The target is the KEOPS complex Pcc1-like subunit from Methanocaldococcus.

Target sequence: MNSFNLVITFNSEEEAEVIYNAIYLEHIDSQIRSRAKMEREGKRIKIYVESEDLSILKASIYSYLRWISVSQNVFNLIKGR

Starting minibinder: MMKLELNIDLPDGDPEKAKQFMKVGLEAAKDFKELNPGVKVRFNFYYYYDEDIYQEEAEIEFEEEEEEEEQ

A model of the two together, with the target as the first chain:
Amino acid sequence: MNSFNLVITFNSEEEAEVIYNAIYLEHIDSQIRSRAKMEREGKRIKIYVESEDLSILKASIYSYLRWISVSQNVFNLIKGR
Amino acid sequence: MMKLELNIDLPDGDPEKAKQFMKVGLEAAKDFKELNPGVKVRFNFYYYYDEDIYQEEAEIEFEEEEEEEEQ
């Protein structure tokens, strides 16, 4: 079974919590079609995805990274920059 | 500083498919860095072939990309 682990460490627990909540619905939707787990631990968000299909795994990597990037950019704008 | 760690495991990996997917991981990490300047990225890639375990630690520290910024 092919898999990846993605761990993002943010600058604060507040940022990690906001980002986690921002991408949560997208994560839940992805679980309908793939075996994915996502959790937050302090300043970290941990994501694990497994699939026998590398195309699905590729799409998952890109999806999570883009969702996090967009959310992180919004968070920075709100925090006054 | 925001950090990204991406670890990919292909335990049933054909070497050719493993190489193709390593490029996918690198491209994804590069795209993430473009959207989040200053992020530190650690990329680890593991694959297994036949009865043996082959570990290719492509620790591609994006510090080499900082060298392209005219260090």
């Amino acid at each position: 079974m092919n898999s990846f682990n993605l761990v993002i460490t943010f600058n604060s627990e507040e940022e990690a919590e906001v980002i986690y909540n921002a991408i949560y619905l997208e994560h839940i939707d992805s679980q309908i079609r793939s075996r994915a787990k996502m959790e937050r631990e302090g300043k970290r968000i941990k994501i694990y995805v497994e699939s026998e299909d590398l195309s699905i795994l590729k799409a998952s990597i890109y999806s999570y990274l883009r969702w996090i990037s967009v959310s992180q950019n919004v968070f920075n704008l709100i925090k006054g920059r | 500083m925001m950090k990204l760690e991406l670890n990919i495991d292909l335990p049933d990996g054909d070497p050719e498919k493993a190489k193709q997917f390593m490029k996918v991981g690198l491209e994804a990490a590069k795209d993430f860095k473009e959207l989040n300047p200053g992020v530190k990225v650690r990329f680890n890639f593991y694959y297994y072939y036949d009865e043996d375990i082959y570990q290719e630690e492509a620790e591609i520290e994006f510090e080499e990309e900082e060298e392209e910024e005219e260090q």

All structures and binding outcomes here are computed; nothing was measured.

## Trial 1: L6E+N36Q

Binder Leu6, on the first strand, rests against target Phe4 and Leu6, while loop residue Asn36 hydrogen-bonds to target Ser69. L6E+N36Q weakens predicted binding and is dropped. Gln36 bonds to target Ser69, Gln72 and Asn73, but Glu6 loses target Phe4. Placing a carboxylate among nonpolar side chains probably costs more than the new bonds return.

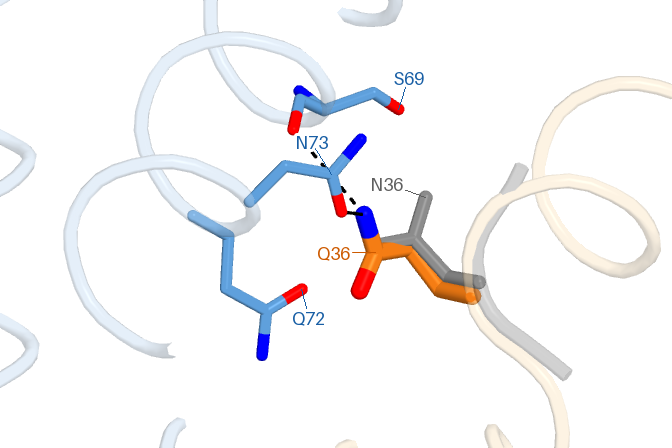
N36Q, with the old side chain gray, the new one orange, and target Ser69, Gln72 and Asn73 blue. In every panel, a dashed line is a polar contact in that particular model; the text counts only contacts that most of the models share.

## Trial 2: D9L+A28I+D31E+F32M

Binder Asp9 pairs with the backbone of target Ser3. On the binder helix, Ala28 and, marginally, Asp31 meet target Tyr62, while Phe32 covers target Leu65, Ile68 and Ser69. Predicted binding resembles that of the working design, which stays. Ile28 and Glu31 broaden their contacts, perhaps offsetting the pairing lost at Leu9 and the retreat of Met32 to target Leu65 alone.

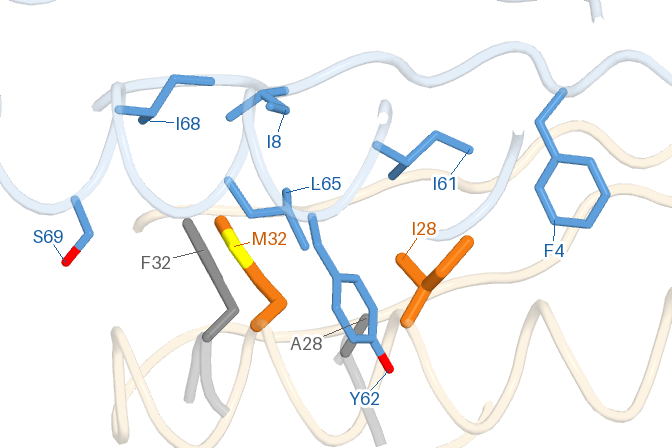
A28I and F32M with target Phe4, Ile61, Tyr62, Leu65 and their neighbors.

## Trial 3: N7S

Binder Asn7 pairs with target Asn5, backbone to backbone. Modelled binding under N7S is preserved, and the working design stands. Serine makes the same pairing, which apparently does not need the amide side chain.

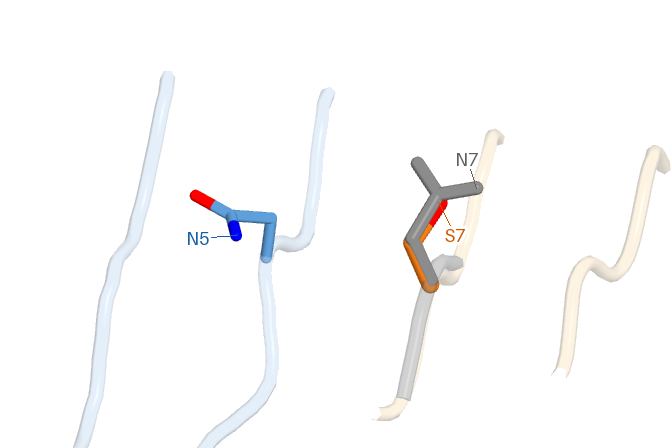
N7S beside target Asn5.

## Trial 4: E5W+E27F

Binder Glu5 pairs with the backbone of target Val7, and helix residue Glu27 grazes target Tyr62. E5W+E27F appears binding-neutral in the prediction and is not kept. Trp5 adds packing against target Val7 and binder Ile8 reaches target Ile61, but Phe27 remains peripheral. Neither ring seems to bury enough surface to matter.

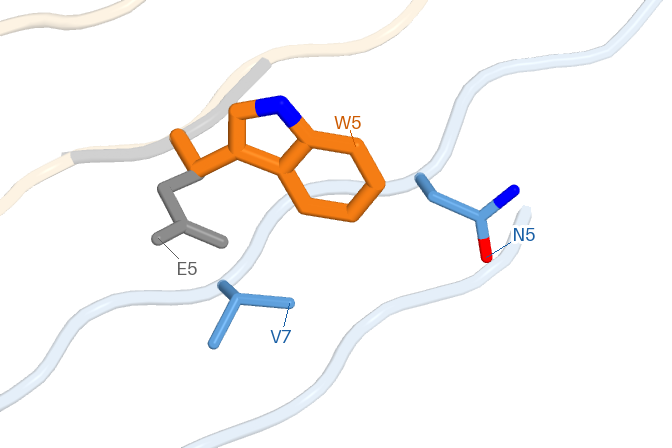
E5W with target Asn5 and Val7.

## Trial 5: Q20A

Gln20, on the binder helix, has no lasting contact with the target. Q20A neither helps nor hurts computed binding, so glutamine stays. Alanine is equally uninvolved, as expected outside the interface.

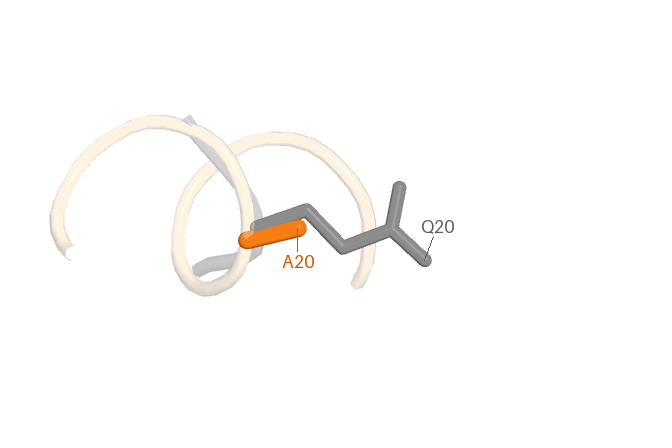
Q20A, with no target residue close enough to draw.

## Trial 6: L4K+E5M+L6F+D9K

Binder Leu4 and Leu6 together cover target Phe4, Leu6, Ile8 and Leu65, while binder Glu5 and Asp9 pair with the target strand. The L4K+E5M+L6F+D9K mutant is expected to bind far less avidly than the working design and is discarded. It cannot be placed reliably, so its contacts are unknown. Lysine in the nonpolar site of binder Leu4 is a plausible cause, as is crowding by Phe6, but neither is isolated.

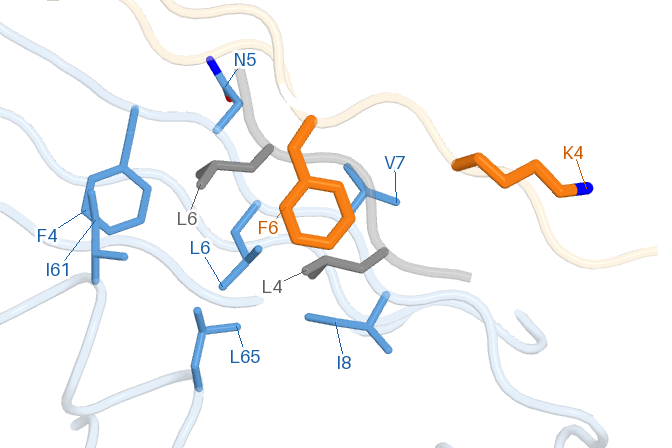
L6F and L4K laid onto the earlier design's pose, with target Phe4, Leu6, Ile8, Ile61 and Leu65.

## Trial 7: L35I

Leu35, at the end of the binder helix, leans on target Ser69. L35I leaves predicted binding unchanged and is not adopted. Isoleucine holds the same contact, suggesting that branching matters little at this edge.

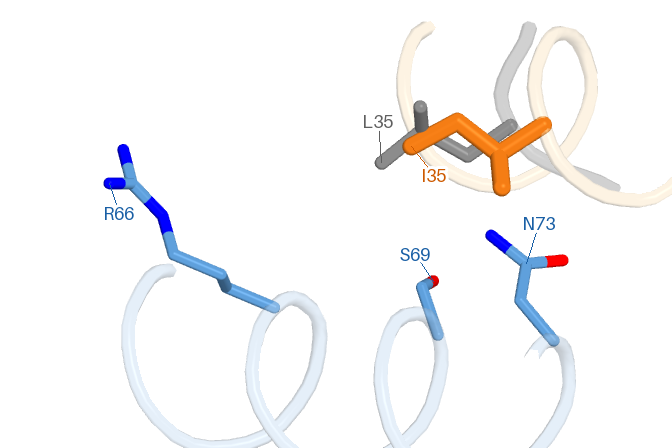
L35I with target Arg66, Ser69 and Asn73.

## Trial 8: E5L

Binder Glu5 holds target Val7 through its backbone. Computed binding by the E5L variant matches that of the working design, so glutamate remains. The pairing survives, binder Ile8 gains target Ile61, and binder Ala28 loses its hydrogen bond to target Tyr62. As with tryptophan, the main chain seems to do the work here.

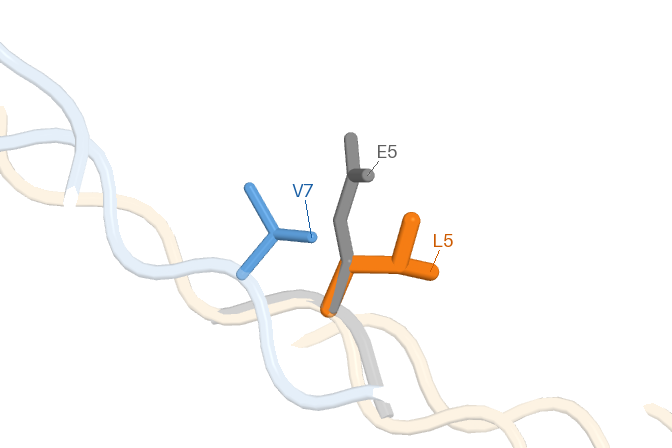
E5L beside target Val7.

## Trial 9: K3E+P11K+V24A+F32V

On the binder strand, Lys3 pairs with target Thr9 and Pro11 touches target Met1. On its helix, Val24 meets target Lys58, and Phe32 spans target Leu65, Ile68 and Ser69. Predicted binding under K3E+P11K+V24A+F32V is impaired, and the set is dropped.

Glu3 and Ala24 keep their partners and Lys11 bonds to target Asn2, but Val32 reaches only target Leu65. Shrinking two helix side chains may loosen the packing. Met32 lost the same contacts without a net penalty, though it came with larger neighbors.

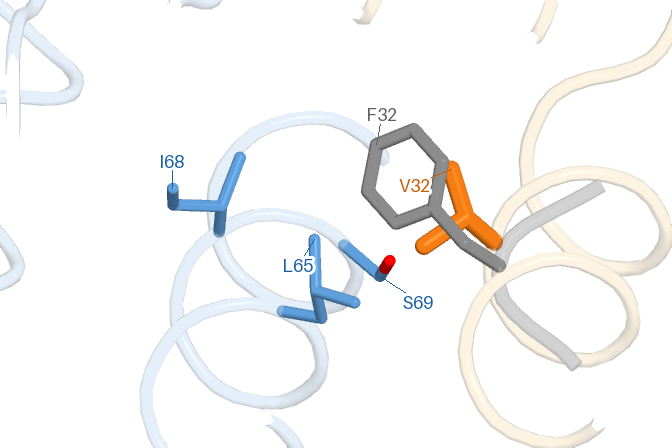
F32V with target Leu65, Ile68 and Ser69.

## Trial 10: K3G+I8Q+P11E+F21L

Binder Lys3 and Pro11 meet target Thr9 and Met1, and binder Ile8 brushes target Ser3, Phe4 and Ile61. Phe21, on the binder helix, nestles among target Leu54, Leu57, Lys58 and Ile61. K3G+I8Q+P11E+F21L appears to disfavor modelled binding strongly and is rejected. No dependable arrangement of the complex emerges. Glycine may loosen the strand, glutamine brings polarity near nonpolar residues, and leucine fills less space than phenylalanine, but their shares cannot be separated.

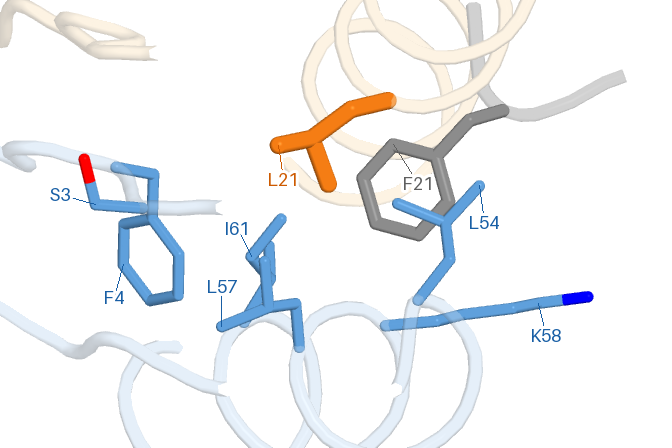
F21L with target Leu54, Leu57, Lys58, Ile61 and their neighbors.

## Trial 11: N7S+D9T

Binder Asn7 and Asp9 pair with target Asn5 and Ser3. N7S+D9T strengthens predicted binding and becomes the working design. Both pairings persist, so the contacts do not explain the gain. Since N7S alone was neutral, Thr9 is the likelier contributor, alone or with Ser7, perhaps because β-branched threonine suits a strand better than aspartate does.

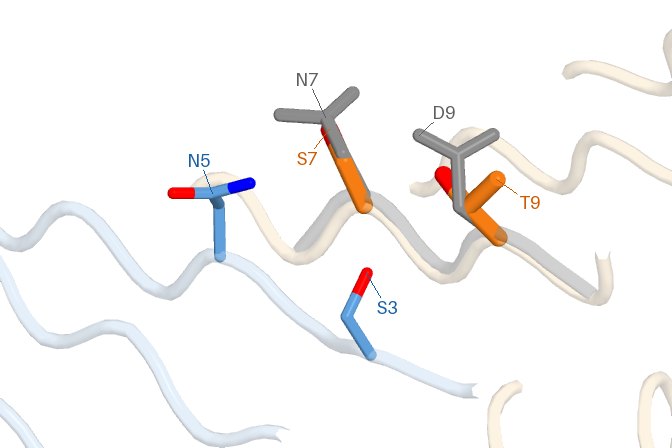
D9T and N7S with target Ser3 and Asn5.

## Trial 12: F21M

Binder Phe21 lies against Leu54, Leu57, Lys58 and Ile61 of the target helix. F21M neither helps nor hurts computed binding, and phenylalanine is retained. Met21 keeps only target Leu54, which binder Lys17 now also touches. The lost contacts cost surprisingly little, possibly because methionine keeps the site nonpolar.

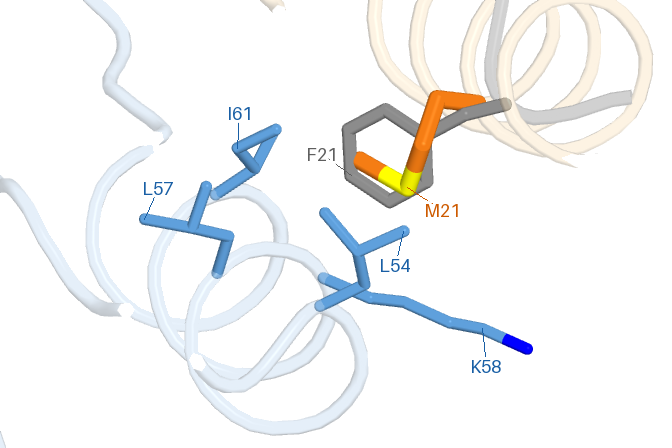
F21M with target Leu54, Leu57, Lys58 and Ile61.

## Trial 13: L10G

Leu10, late in the binder strand, sits against target Asn2. The L10G mutant is expected to bind less avidly than the working design, so leucine stays. Gly10 only skims target Met1 and Asn2. Despite some new contacts elsewhere, binder Pro11 loses target Met1, binder Phe21 loses target Lys58, and binder Met2 loses a backbone bond to target Asn11. Glycine probably both removes packing and slackens the strand.

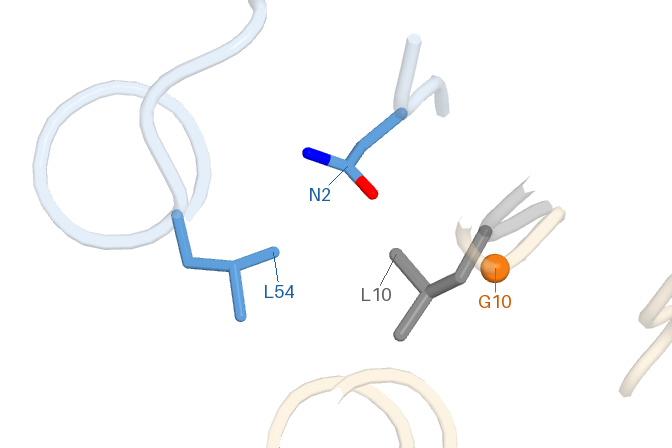
L10G with target Asn2 and Leu54.

## Trial 14: P11K

Binder Pro11 ends the strand against target Met1. Taken on its own, P11K appears to favor predicted binding, and it joins the working design. Lys11 makes a backbone hydrogen bond to target Asn2, and binder Leu6 gains target Ile61. Removing proline frees a backbone NH and relaxes the geometry, which may matter more than the added charge. The loss in trial 9 therefore probably came from the other substitutions.

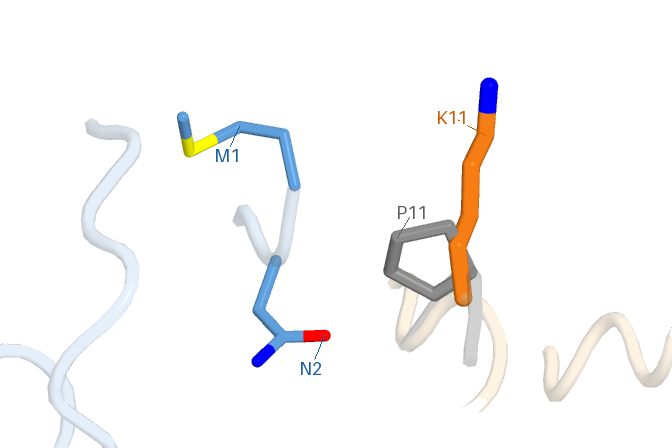
P11K with target Met1 and Asn2.

## Trial 15: M1Y

Met1, at the binder's N terminus, makes a backbone hydrogen bond to target Asn11. M1Y leaves modelled binding unchanged and is not carried forward. Tyrosine makes the same bond, so the side chain seems incidental.

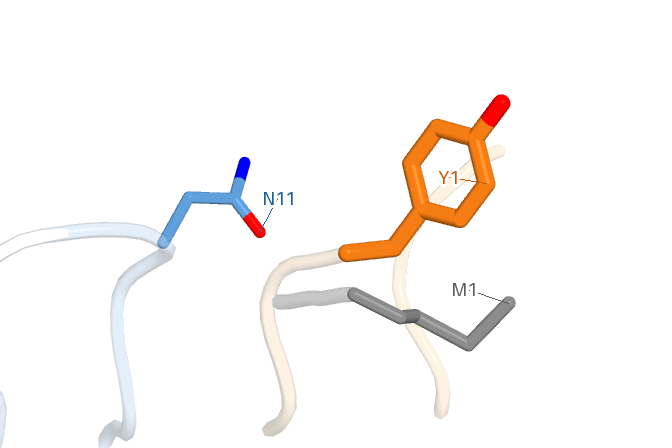
M1Y beside target Asn11.

## Trial 16: K11I+F21Q

Binder Lys11 bonds to target Asn2, and binder Phe21 covers the target helix from Leu54 to Ile61. Predicted binding by the K11I+F21Q variant trails that of the working design, which stands. Ile11 keeps the backbone bond, but Gln21 touches only target Leu54. Binder Leu6 also loses target Ile61, and binder Asp31 loses a hydrogen bond to target Tyr62. Met21 was tolerated with the same reduced reach, so glutamine's polarity is a likelier cause than loss of the ring, though K11I may contribute.

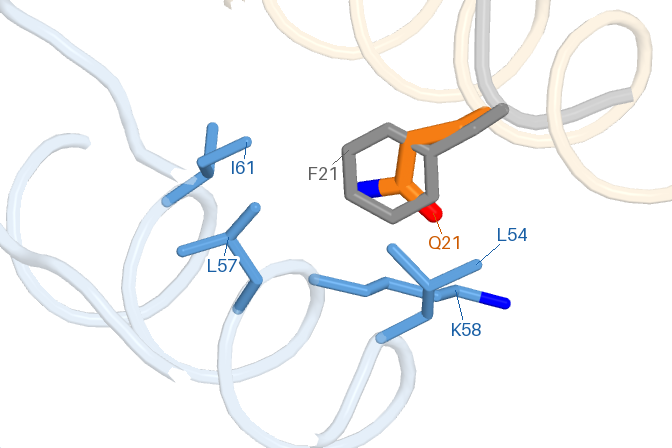
F21Q with target Leu54, Leu57, Lys58 and Ile61.

## Trial 17: K3R+L6Y+L10Q+E27D

Binder Leu6 contacts target Phe4, Leu6 and Ile61. Binder Lys3, Leu10 and Glu27 meet target Thr9, Asn2 and, faintly, Tyr62, respectively. Computed binding under K3R+L6Y+L10Q+E27D is severely impaired, and none is kept.

Arg3 and Asp27 behave like their predecessors. Tyr6 loses target Phe4, Gln10 makes only glancing contacts, and binder Lys11 loses its bond to target Asn2. Replacing both leucines with more polar residues, one of them bulky, probably unseats the strand.

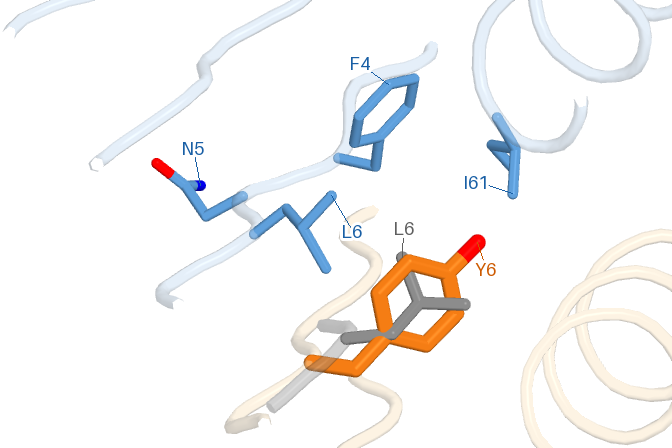
L6Y with target Phe4, Asn5, Leu6 and Ile61.

## Trial 18: M1S+L4I+G13V+N36H

Binder Leu4 touches target Leu6, Ile8 and Leu65. In the binder loops, Met1 bonds to target Asn11, Gly13 has no regular partner, and Asn36 bonds to target Ser69. M1S+L4I+G13V+N36H appears to favor predicted binding and becomes the working design.

Ser1 keeps the backbone bond, Ile4 gives up target Leu65, and Val13 brushes target Asn2 and Leu54. His36 retains the hydrogen bond while settling against target Ser69 and Gln72. That added packing could explain the gain, but no substitution here is tested alone.

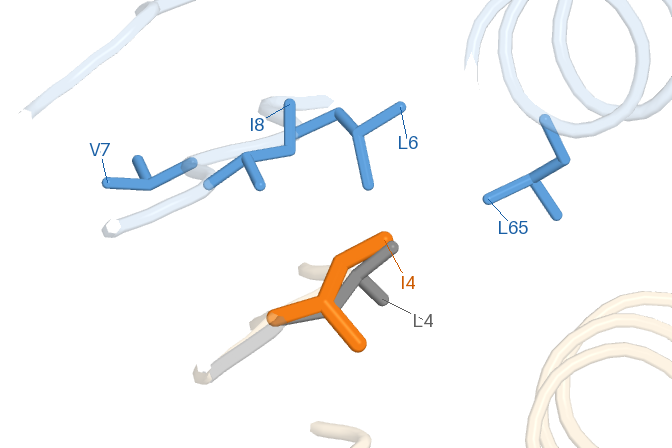
L4I with target Leu6, Val7, Ile8 and Leu65.

## The final design

The best design carries M1S+L4I+N7S+D9T+P11K+G13V+N36H. It is predicted to bind far better than the starting design, with a confidently modelled interface.

Final sequence: SMKIELSITLKDVDPEKAKQFMKVGLEAAKDFKELHPGVKVRFNFYYYYDEDIYQEEAEIEFEEEEEEEEQ

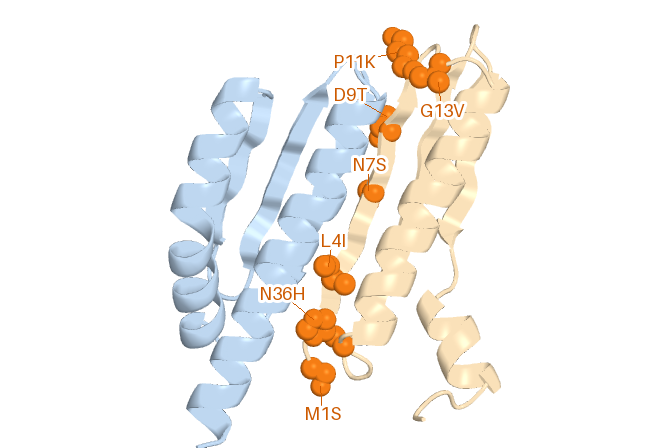
The whole final complex, with the target pale blue, the binder pale orange, and side chains that differ from the start as orange spheres.

## What this target wants

The predictions favor a binder strand that extends the target's sheet, with binder positions 3, 5, 7 and 9 pairing with target Thr9, Val7, Asn5 and Ser3. These are backbone contacts, and positions 5 and 7 tolerate different side chains. Threonine at 9 alongside serine at 7 is favored, as is lysine over proline at 11.

The strand's packing positions do best with aliphatic residues: leucine or isoleucine at 4, isoleucine at 8, and leucine at 6 and 10. The binder helix covers the target helix through Phe21, Val24, Ala28 and Phe32, with methionine also acceptable at 21. Just beyond it, the best design has histidine at 36, which both bonds to and rests against target Ser69.

The predictions argue against glycine at binder position 10 and against polar or charged residues at 4, 6, 8, 10 and 21. They also discourage aromatic rings at 6 and shrinking 24 and 32 together. Apart from L10G, these warnings rest on combined substitutions, so the blame on any single position remains an inference.